Design review of a minibinder against a Marinomonas acetyltransferase

The target is an acetyltransferase from an unclassified Marinomonas, and the sequence used here may be a single domain of it. The site is an exposed beta strand with its neighbouring helices and loops, and the binder is a 68-residue miniprotein.

Target sequence: MREIEKNSPYLDEVECLFQSEWSDFQLNNDYNQSSNFPAVIVATLDNELVGGLAFSRFKEPNREAEVIWINAVFVKPEQRGKGLAKDLIRAGVNKACLFKQAYLYAYTNVPQLYQDIGWDEVDTESEPNHKVMSIKMYAD

Starting binder sequence: MRIIIYVLEPDGSNTFYMVRDGDGPSLIIDPELARALMREYGIENMTDEDAERILRENPELFERLRDR

Here is the predicted structure of the unmutated complex.
């Protein structure tokens, strides 16, 4: 068991959890290479992994440069309604602040979740059931 | 019903960020405090067992970090 302490066992487990929703899900290559990239955020409930959040890089809306986005947020269906997604997103915002970007973005089919915790909708082209959401960052 | 949020860094380290019992208030743990506790306890990768022990042995954390 000591040999796996370099990588948290939650990391493998949360990747599997994401793959249960998105079968081809993979963590970003910058994360896997231990480069300057935001953490993966996970939630346990009574010692069981029940959700996670992962980041990616995509172009900032209406700009050329890539920035950090929330790429995946997932909570097991049976554990929804307990504030877990909001907990994960708040932790994600805290970690994204370290990356010196003006806004953090998410592409989501549940924009109300983000609005409830202070995010704003970005007026941009999106799929019919999805919205780009943003929140202003504090610079380090 | 205890909820714990962990932060899994690319360098392989992990810390805990938030603890909440049910619908109760969230204890947000400052990253510097989390790292200091891990050093004090000799923990390289936080497990639920480690987090439970730290919370049990440091009950003042609930009092100091509960302000919201």
């Amino acid at each position: 068991m000591r040999e796996i302490e370099k990588n948290s066992p939650y990391l493998d487990e949360v990747e599997c959890l994401f793959q249960s929703e998105w079968s081809d899900f993979q963590l970003n290559n910058d994360y896997n290479q231990s480069s300057n990239f935001p953490a993966v955020i996970v939630a346990t409930l009574d010692n069981e992994l029940v959700g996670g959040l992962a980041f990616s890089r995509f172009k900032e809306p209406n700009r050329e440069a890539e920035v950090i986005w929330i790429n995946a947020v997932f909570v097991k269906p049976e554990q929804r309604g307990k504030g877990l997604a909001k907990d994960l997103i708040r932790a994600g915002v805290n970690k994204a602040c370290l990356f010196k970007q003006a806004y953090l973005y998410a592409y989501t089919n549940v924009p109300q979740l983000y609005q409830d915790i202070g995010w704003d909708e970005v007026d941009t082209e999106s799929e019919p059931n999805h919205k780009v959401m943003s929140i202003k960052m504090y610079a380090d | 019903m205890r909820i714990i949020i962990y932060v899994l860094e690319p360098d392989g380290s992990n810390t805990f960020y938030m603890v909440r019992d049910g619908d109760g208030p969230s204890l947000i743990i400052d990253p510097e405090l989390a790292r200091a506790l891990m050093r004090e306890y000799g923990i390289e990768n936080m497990t639920d067992e480690d987090a439970e022990r730290i919370l049990r042995e440091n009950p003042e954390l609930f009092e100091r970090l509960r302000d919201r």

All structures and outcomes here are computed predictions, and none has been tested by experiment.

At the start, the binder's first strand pairs with the target through backbone hydrogen bonds from Ile4, Tyr6 and Leu8 to target Thr44, Val42 and Val40, respectively. Its second strand lies against the target helix bearing Asp87, Ala91 and Asn94. Each step makes one replacement in the best design so far and is compared with that design.

Step 1. R20K is predicted to weaken binding to the target greatly, so Arg20 stays. In the binder's second strand, arginine forms a salt bridge with target Asp87 and a hydrogen bond to the backbone of Lys82. Lysine keeps both and also touches Gly83. Hydrogen bonds shift elsewhere, with binder Arg2 losing those to target Asp46, but the contacts do not clearly explain so large a loss. Arginine's flat guanidinium group may fit this spot better.

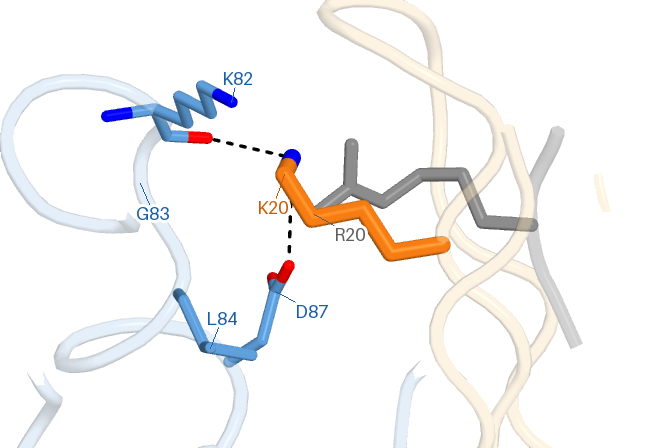
R20K beside target Lys82, Gly83 and Asp87, with the old side chain in gray, the new one in orange and target residues in blue. Each close-up shows one of several predicted models, with close polar atoms joined by dashes; the text goes by what most predictions agree on, which may be fewer bonds.

Step 2. If I4L is introduced into the binder, binding is expected to weaken, and the replacement is dropped. Both residues make the same backbone hydrogen bond from the first strand to target Thr44, so the contacts offer no explanation. Leucine's lower preference for beta structure is a possible cause.

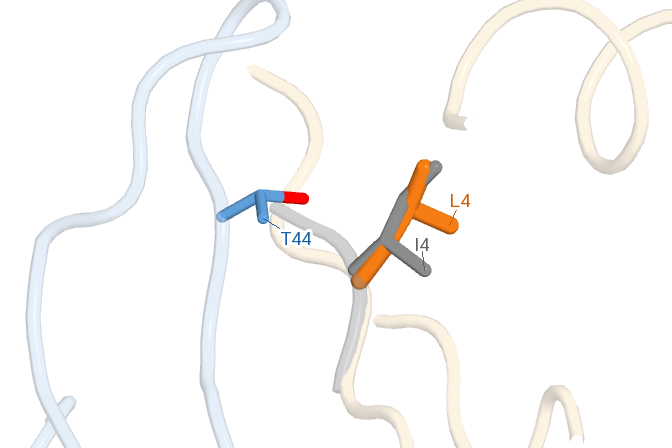
I4L in the binder's first strand, with target Thr44.

Step 3. When introduced into this binder, I4Y improves predicted binding, and it is carried forward. The backbone bond to target Thr44 persists, with no new contact from the ring. Binder Gly12 gains a backbone bond to target Ser8, while binder Arg2 and Pro10 lose theirs to target Asp46 and Ser34. Tyrosine and isoleucine both favor strands more than leucine does, though that leaves tyrosine's advantage over isoleucine unexplained.

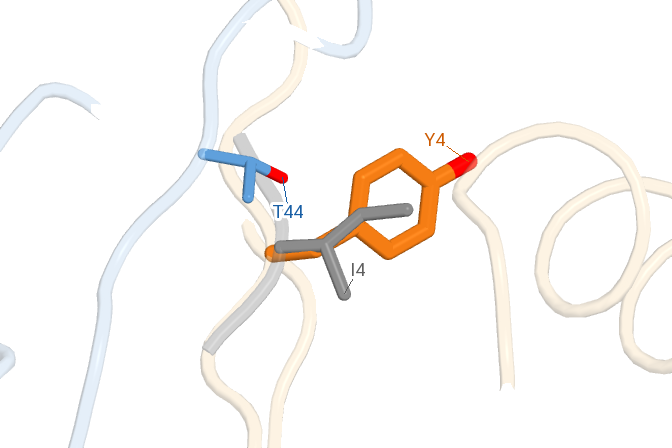
I4Y in the binder's first strand, with target Thr44.

Step 4. The likely effect of Y6E is that modelled binding gets much weaker, so Tyr6 stays. From the middle of the first strand, the tyrosine rests against target Tyr10, Val42 and Thr44. With glutamate, the binder cannot be placed reliably on the target, and there are no new contacts to compare. A charged carboxylate is probably a poor substitute for a ring covering this largely nonpolar patch.

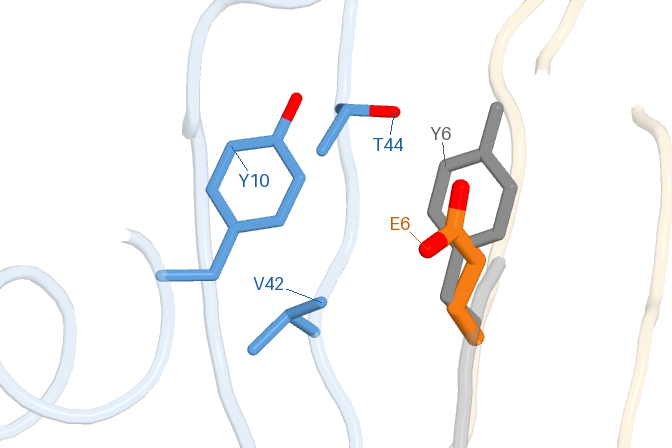
Y6E with target Tyr10, Val42 and Thr44.

Step 5. For M1Y, the computed consequence for complex formation is little or no difference, and Met1 is retained. At the binder's amino terminus, either side chain lies against target Leu45 and Lys82. Binder Arg2 regains its backbone bonds to target Asp46, and binder Ile3 touches target Leu45, without net benefit. This end of the site seems to accept either bulky residue.

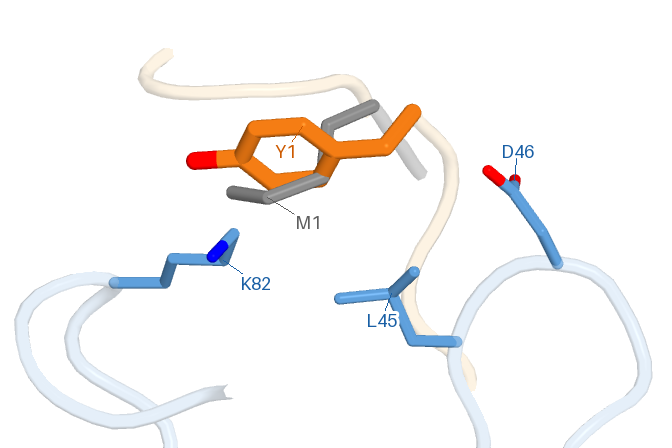
M1Y near target Leu45, Asp46 and Lys82.

Step 6. L8T sharply weakens predicted binding and is discarded. Leucine, in the first strand, fits among target Tyr10, Leu11, Val40 and Val42, and its backbone bonds to target Tyr31 and Val40. Threonine keeps only the Leu11 contact and the backbone bond to Val40. The shorter, more polar side chain probably leaves this hydrophobic hollow underfilled, even though the strand remains paired.

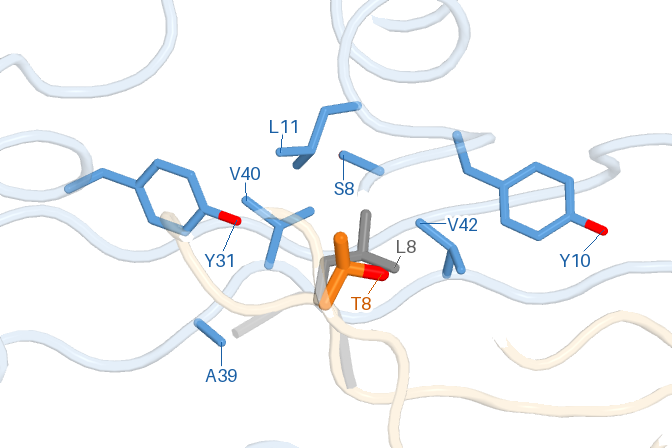
L8T among target Tyr10, Leu11, Tyr31, Val40 and Val42.

Step 7. If Y17L is introduced, binding is predicted to weaken, so Tyr17 stays. This second-strand tyrosine spans Ala91 and Asn94 on the target helix, whereas leucine reaches only Ala91. Binder Ile28 takes up a contact with target Asn94, but binder Tyr6 loses target Tyr10. The broad ring appears to cover the helix surface better than leucine can.

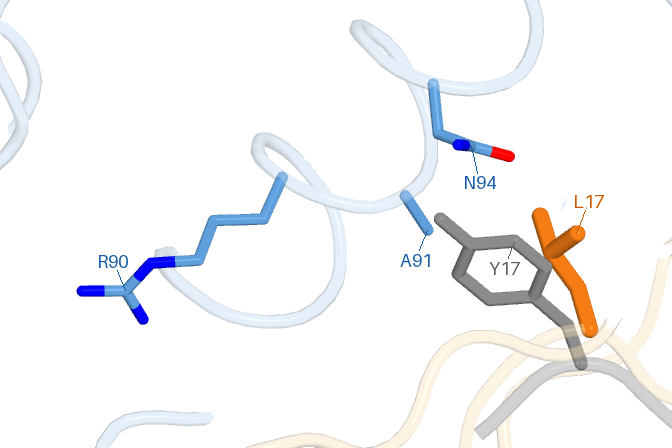
Y17L facing target Arg90, Ala91 and Asn94.

Step 8. When introduced into this binder, R2G impairs modelled binding and is not kept. Binder Arg2, at the start of the first strand, only grazes target Thr44, Leu45 and Asp46, and glycine still grazes Thr44 and Leu45. Since little direct contact is lost, glycine's flexibility may be loosening the strand. Among other shifts, binder Gly12 loses its backbone bond to target Ser8.

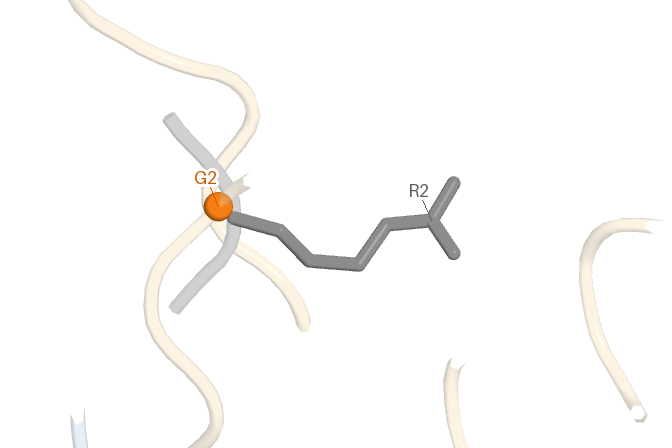
R2G in the binder, with no target residue close enough to be drawn.

Step 9. The expected effect of E44R is that binding gets stronger, and it joins I4Y in the best design so far. Glutamate in this binder loop forms a salt bridge with the target's Arg2. Arginine instead lies against target Glu5 and hydrogen bonds to the backbone of Lys6, while binder Asn45 gains contact with target Ser8. A long, positive hydrogen bond donor plausibly suits an acidic side chain beside accessible backbone.

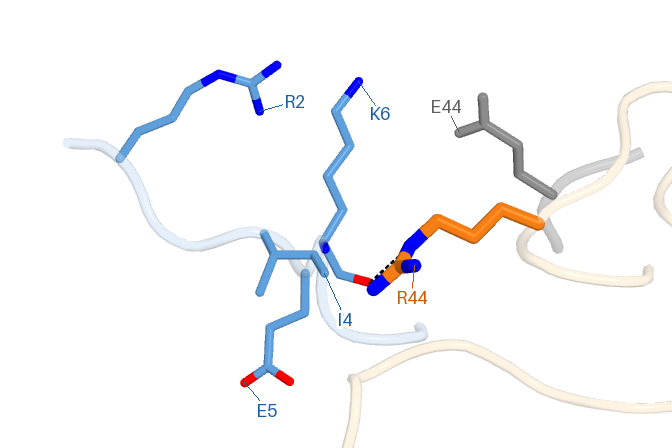
E44R beside target Arg2, Ile4, Glu5 and Lys6.

Step 10. For N45Y, the predicted consequence for complex formation is a loss, so Asn45 stays. The loop asparagine touches target Ser8, whereas tyrosine spreads along target Lys6, Asn7, Ser8 and Pro9 and bonds to the Lys6 backbone. Binder Arg44 loses its own bond to that backbone. The two binder residues may compete for one partner, which would explain why wider contact does not help.

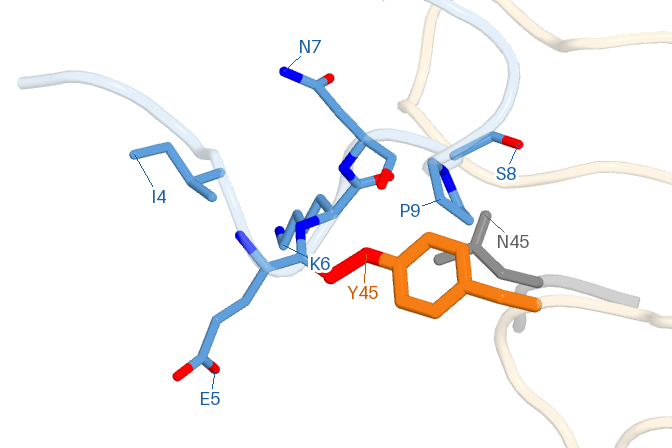
N45Y along target Lys6, Asn7, Ser8 and Pro9.

Step 11. N14Q weakens computed binding and is dropped. Asparagine in the second strand sits against target Ser8. The longer glutamine hydrogen bonds to Ser8 and reaches target Pro9 and Tyr10, but binder Arg44 loses target Glu5 and Lys6, and binder Asn45 moves from Ser8 to Pro9. The local gain seems to come at the expense of the neighbouring binder loop.

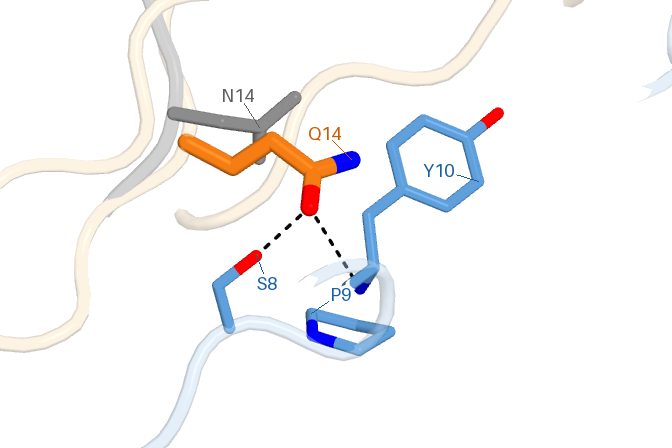
N14Q with target Ser8, Pro9 and Tyr10.

Step 12. If E9D is introduced, binding is expected to weaken greatly, so Glu9 stays. Both acids, at the end of the first strand, form a salt bridge with target Lys95, so that contact alone does not explain the result. The shorter aspartate may shift the binder in reaching its partner. Consistent with this, binder Met1, Asn14 and Arg44 lose contact with target Lys82, Ser8 and Glu5, respectively.

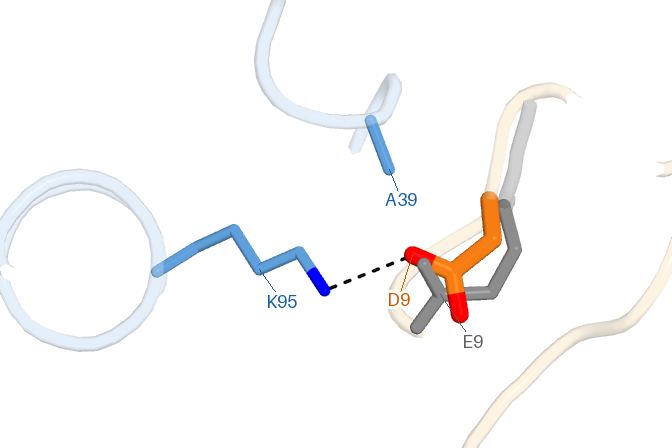
E9D near target Ala39 and Lys95.

Step 13. When introduced into the binder that now carries Arg44, R2G severely impairs predicted binding and is again discarded. In this design, binder Arg2 makes backbone hydrogen bonds with target Asp46, while glycine only brushes target Thr44 and Leu45. Distant contacts also go, including that of binder Arg44 with target Glu5. Glycine could in principle make the same backbone bonds, so both tests suggest that a side chain here helps hold the strand in shape.

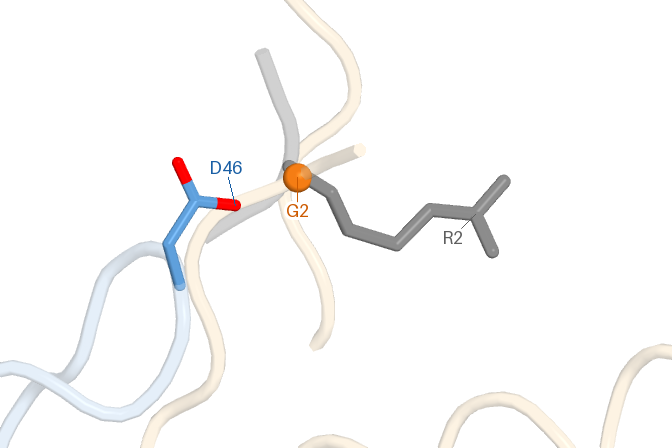
R2G beside target Asp46.

Step 14. The likely effect of V7L is that modelled binding gets stronger, and the replacement is carried forward. Valine in the first strand touches only target Lys95 in this design, while leucine also reaches Ile41. Binder Tyr17 exchanges its packing against target Asn94 for hydrogen bonds to Asn94 and the Lys95 backbone. The extra carbon probably fills the space between the target's strand and helix more fully.

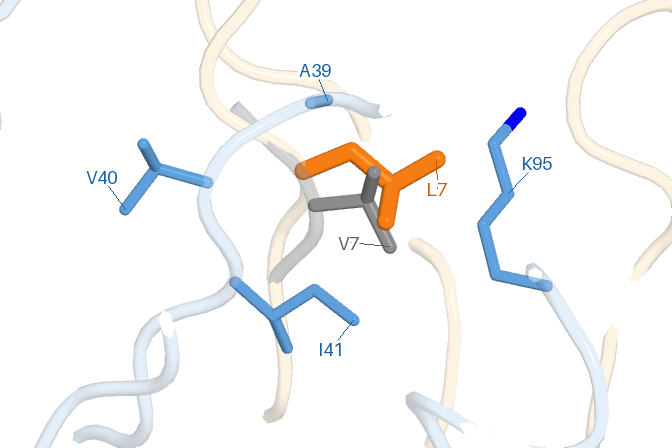
V7L with target Ala39, Val40, Ile41 and Lys95.

Step 15. For E49D, the computed consequence is a loss of binding strength, so Glu49 stays. Either acid, in the binder's second helix, hydrogen bonds to target Asn47. The losses lie elsewhere, as binder Tyr17 parts from target Lys95 and binder Leu65 from target Arg90. Keeping the bond with a shorter side chain may pull the binder slightly out of position.

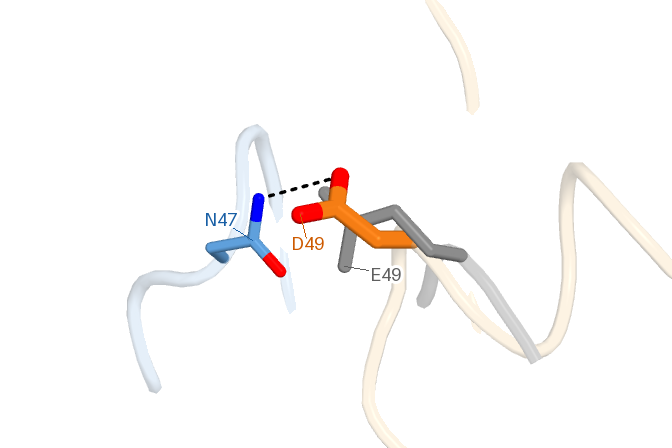
E49D beside target Asn47.

Step 16. R44E, which restores the starting residue, is predicted to weaken binding greatly, so Arg44 stays. The loop loses its contact with target Glu5 and its bond to the Lys6 backbone, and this time glutamate finds no stable partner. Binder Tyr17 also loses its hydrogen bonds to the target helix. The reversal supports step 9, and repulsion from target Glu5 may contribute.

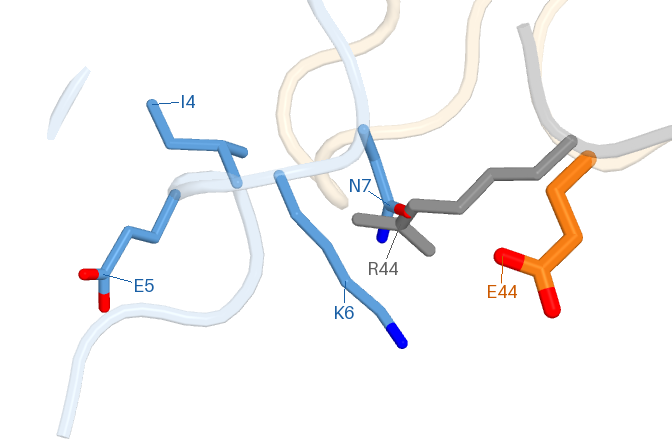
R44E near target Ile4, Glu5, Lys6 and Asn7.

Step 17. If L65V is introduced, binding is expected to weaken, and Leu65 is retained. Leucine, in a loop near the binder's carboxyl terminus, leans on target Arg90 and Asn94, whereas valine makes no lasting contact. Binder Leu7 and Tyr17 also lose interactions with target Lys95. Valine appears too short to reach the helix from here.

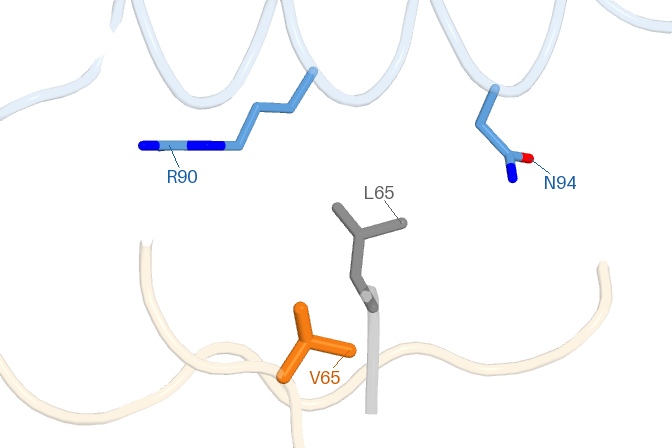
L65V facing target Arg90 and Asn94.

The best design overall is the one from step 14. It carries I4Y, V7L and E44R and is predicted to bind far better than the starting design, with a confidently modelled interface.

Final binder sequence: MRIYIYLLEPDGSNTFYMVRDGDGPSLIIDPELARALMREYGIRNMTDEDAERILRENPELFERLRDR

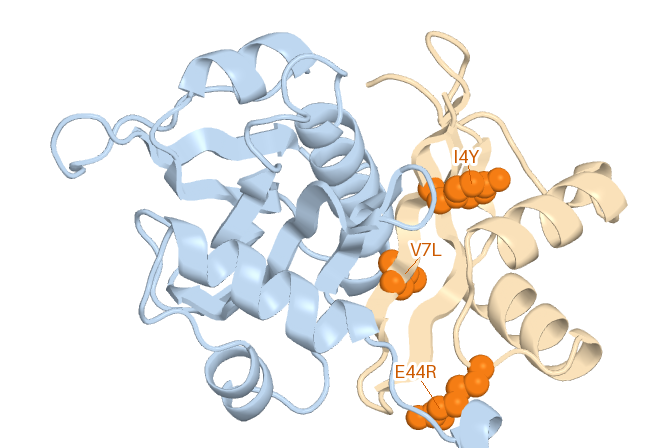
The whole final complex, with the target in pale blue, the binder in pale orange and the side chains of I4Y, V7L and E44R as orange spheres.

The predictions favor a binder strand paired with the target from Val40 to Thr44, with substantial hydrophobic side chains on both faces. Binder Tyr6 and Leu8 cover the patch around target Tyr10 and Val42, and binder Leu7 reaches target Ile41 and Lys95. Tyrosine is the best of the residues tried at binder position 4, while position 1 accepts methionine or tyrosine.

Around this strand, the predictions favor side chains with enough reach and, where the target is charged, the opposite charge. Binder Arg20 meets target Asp87, binder Glu9 meets target Lys95, and binder Arg44 lies by target Glu5 and the Lys6 backbone. Binder Tyr17 and Leu65 cover the target helix around Asn94, and binder Glu49 reaches target Asn47.

In the binder, the predictions argue against glycine at position 2, glutamate at 6 or 44, a small polar residue at 8, and shorter substitutes at 9, 17, 20, 49 and 65, even where the charge is kept. They also disfavor the larger residues tried at 14 and 45, which add contacts of their own but disturb those of Arg44.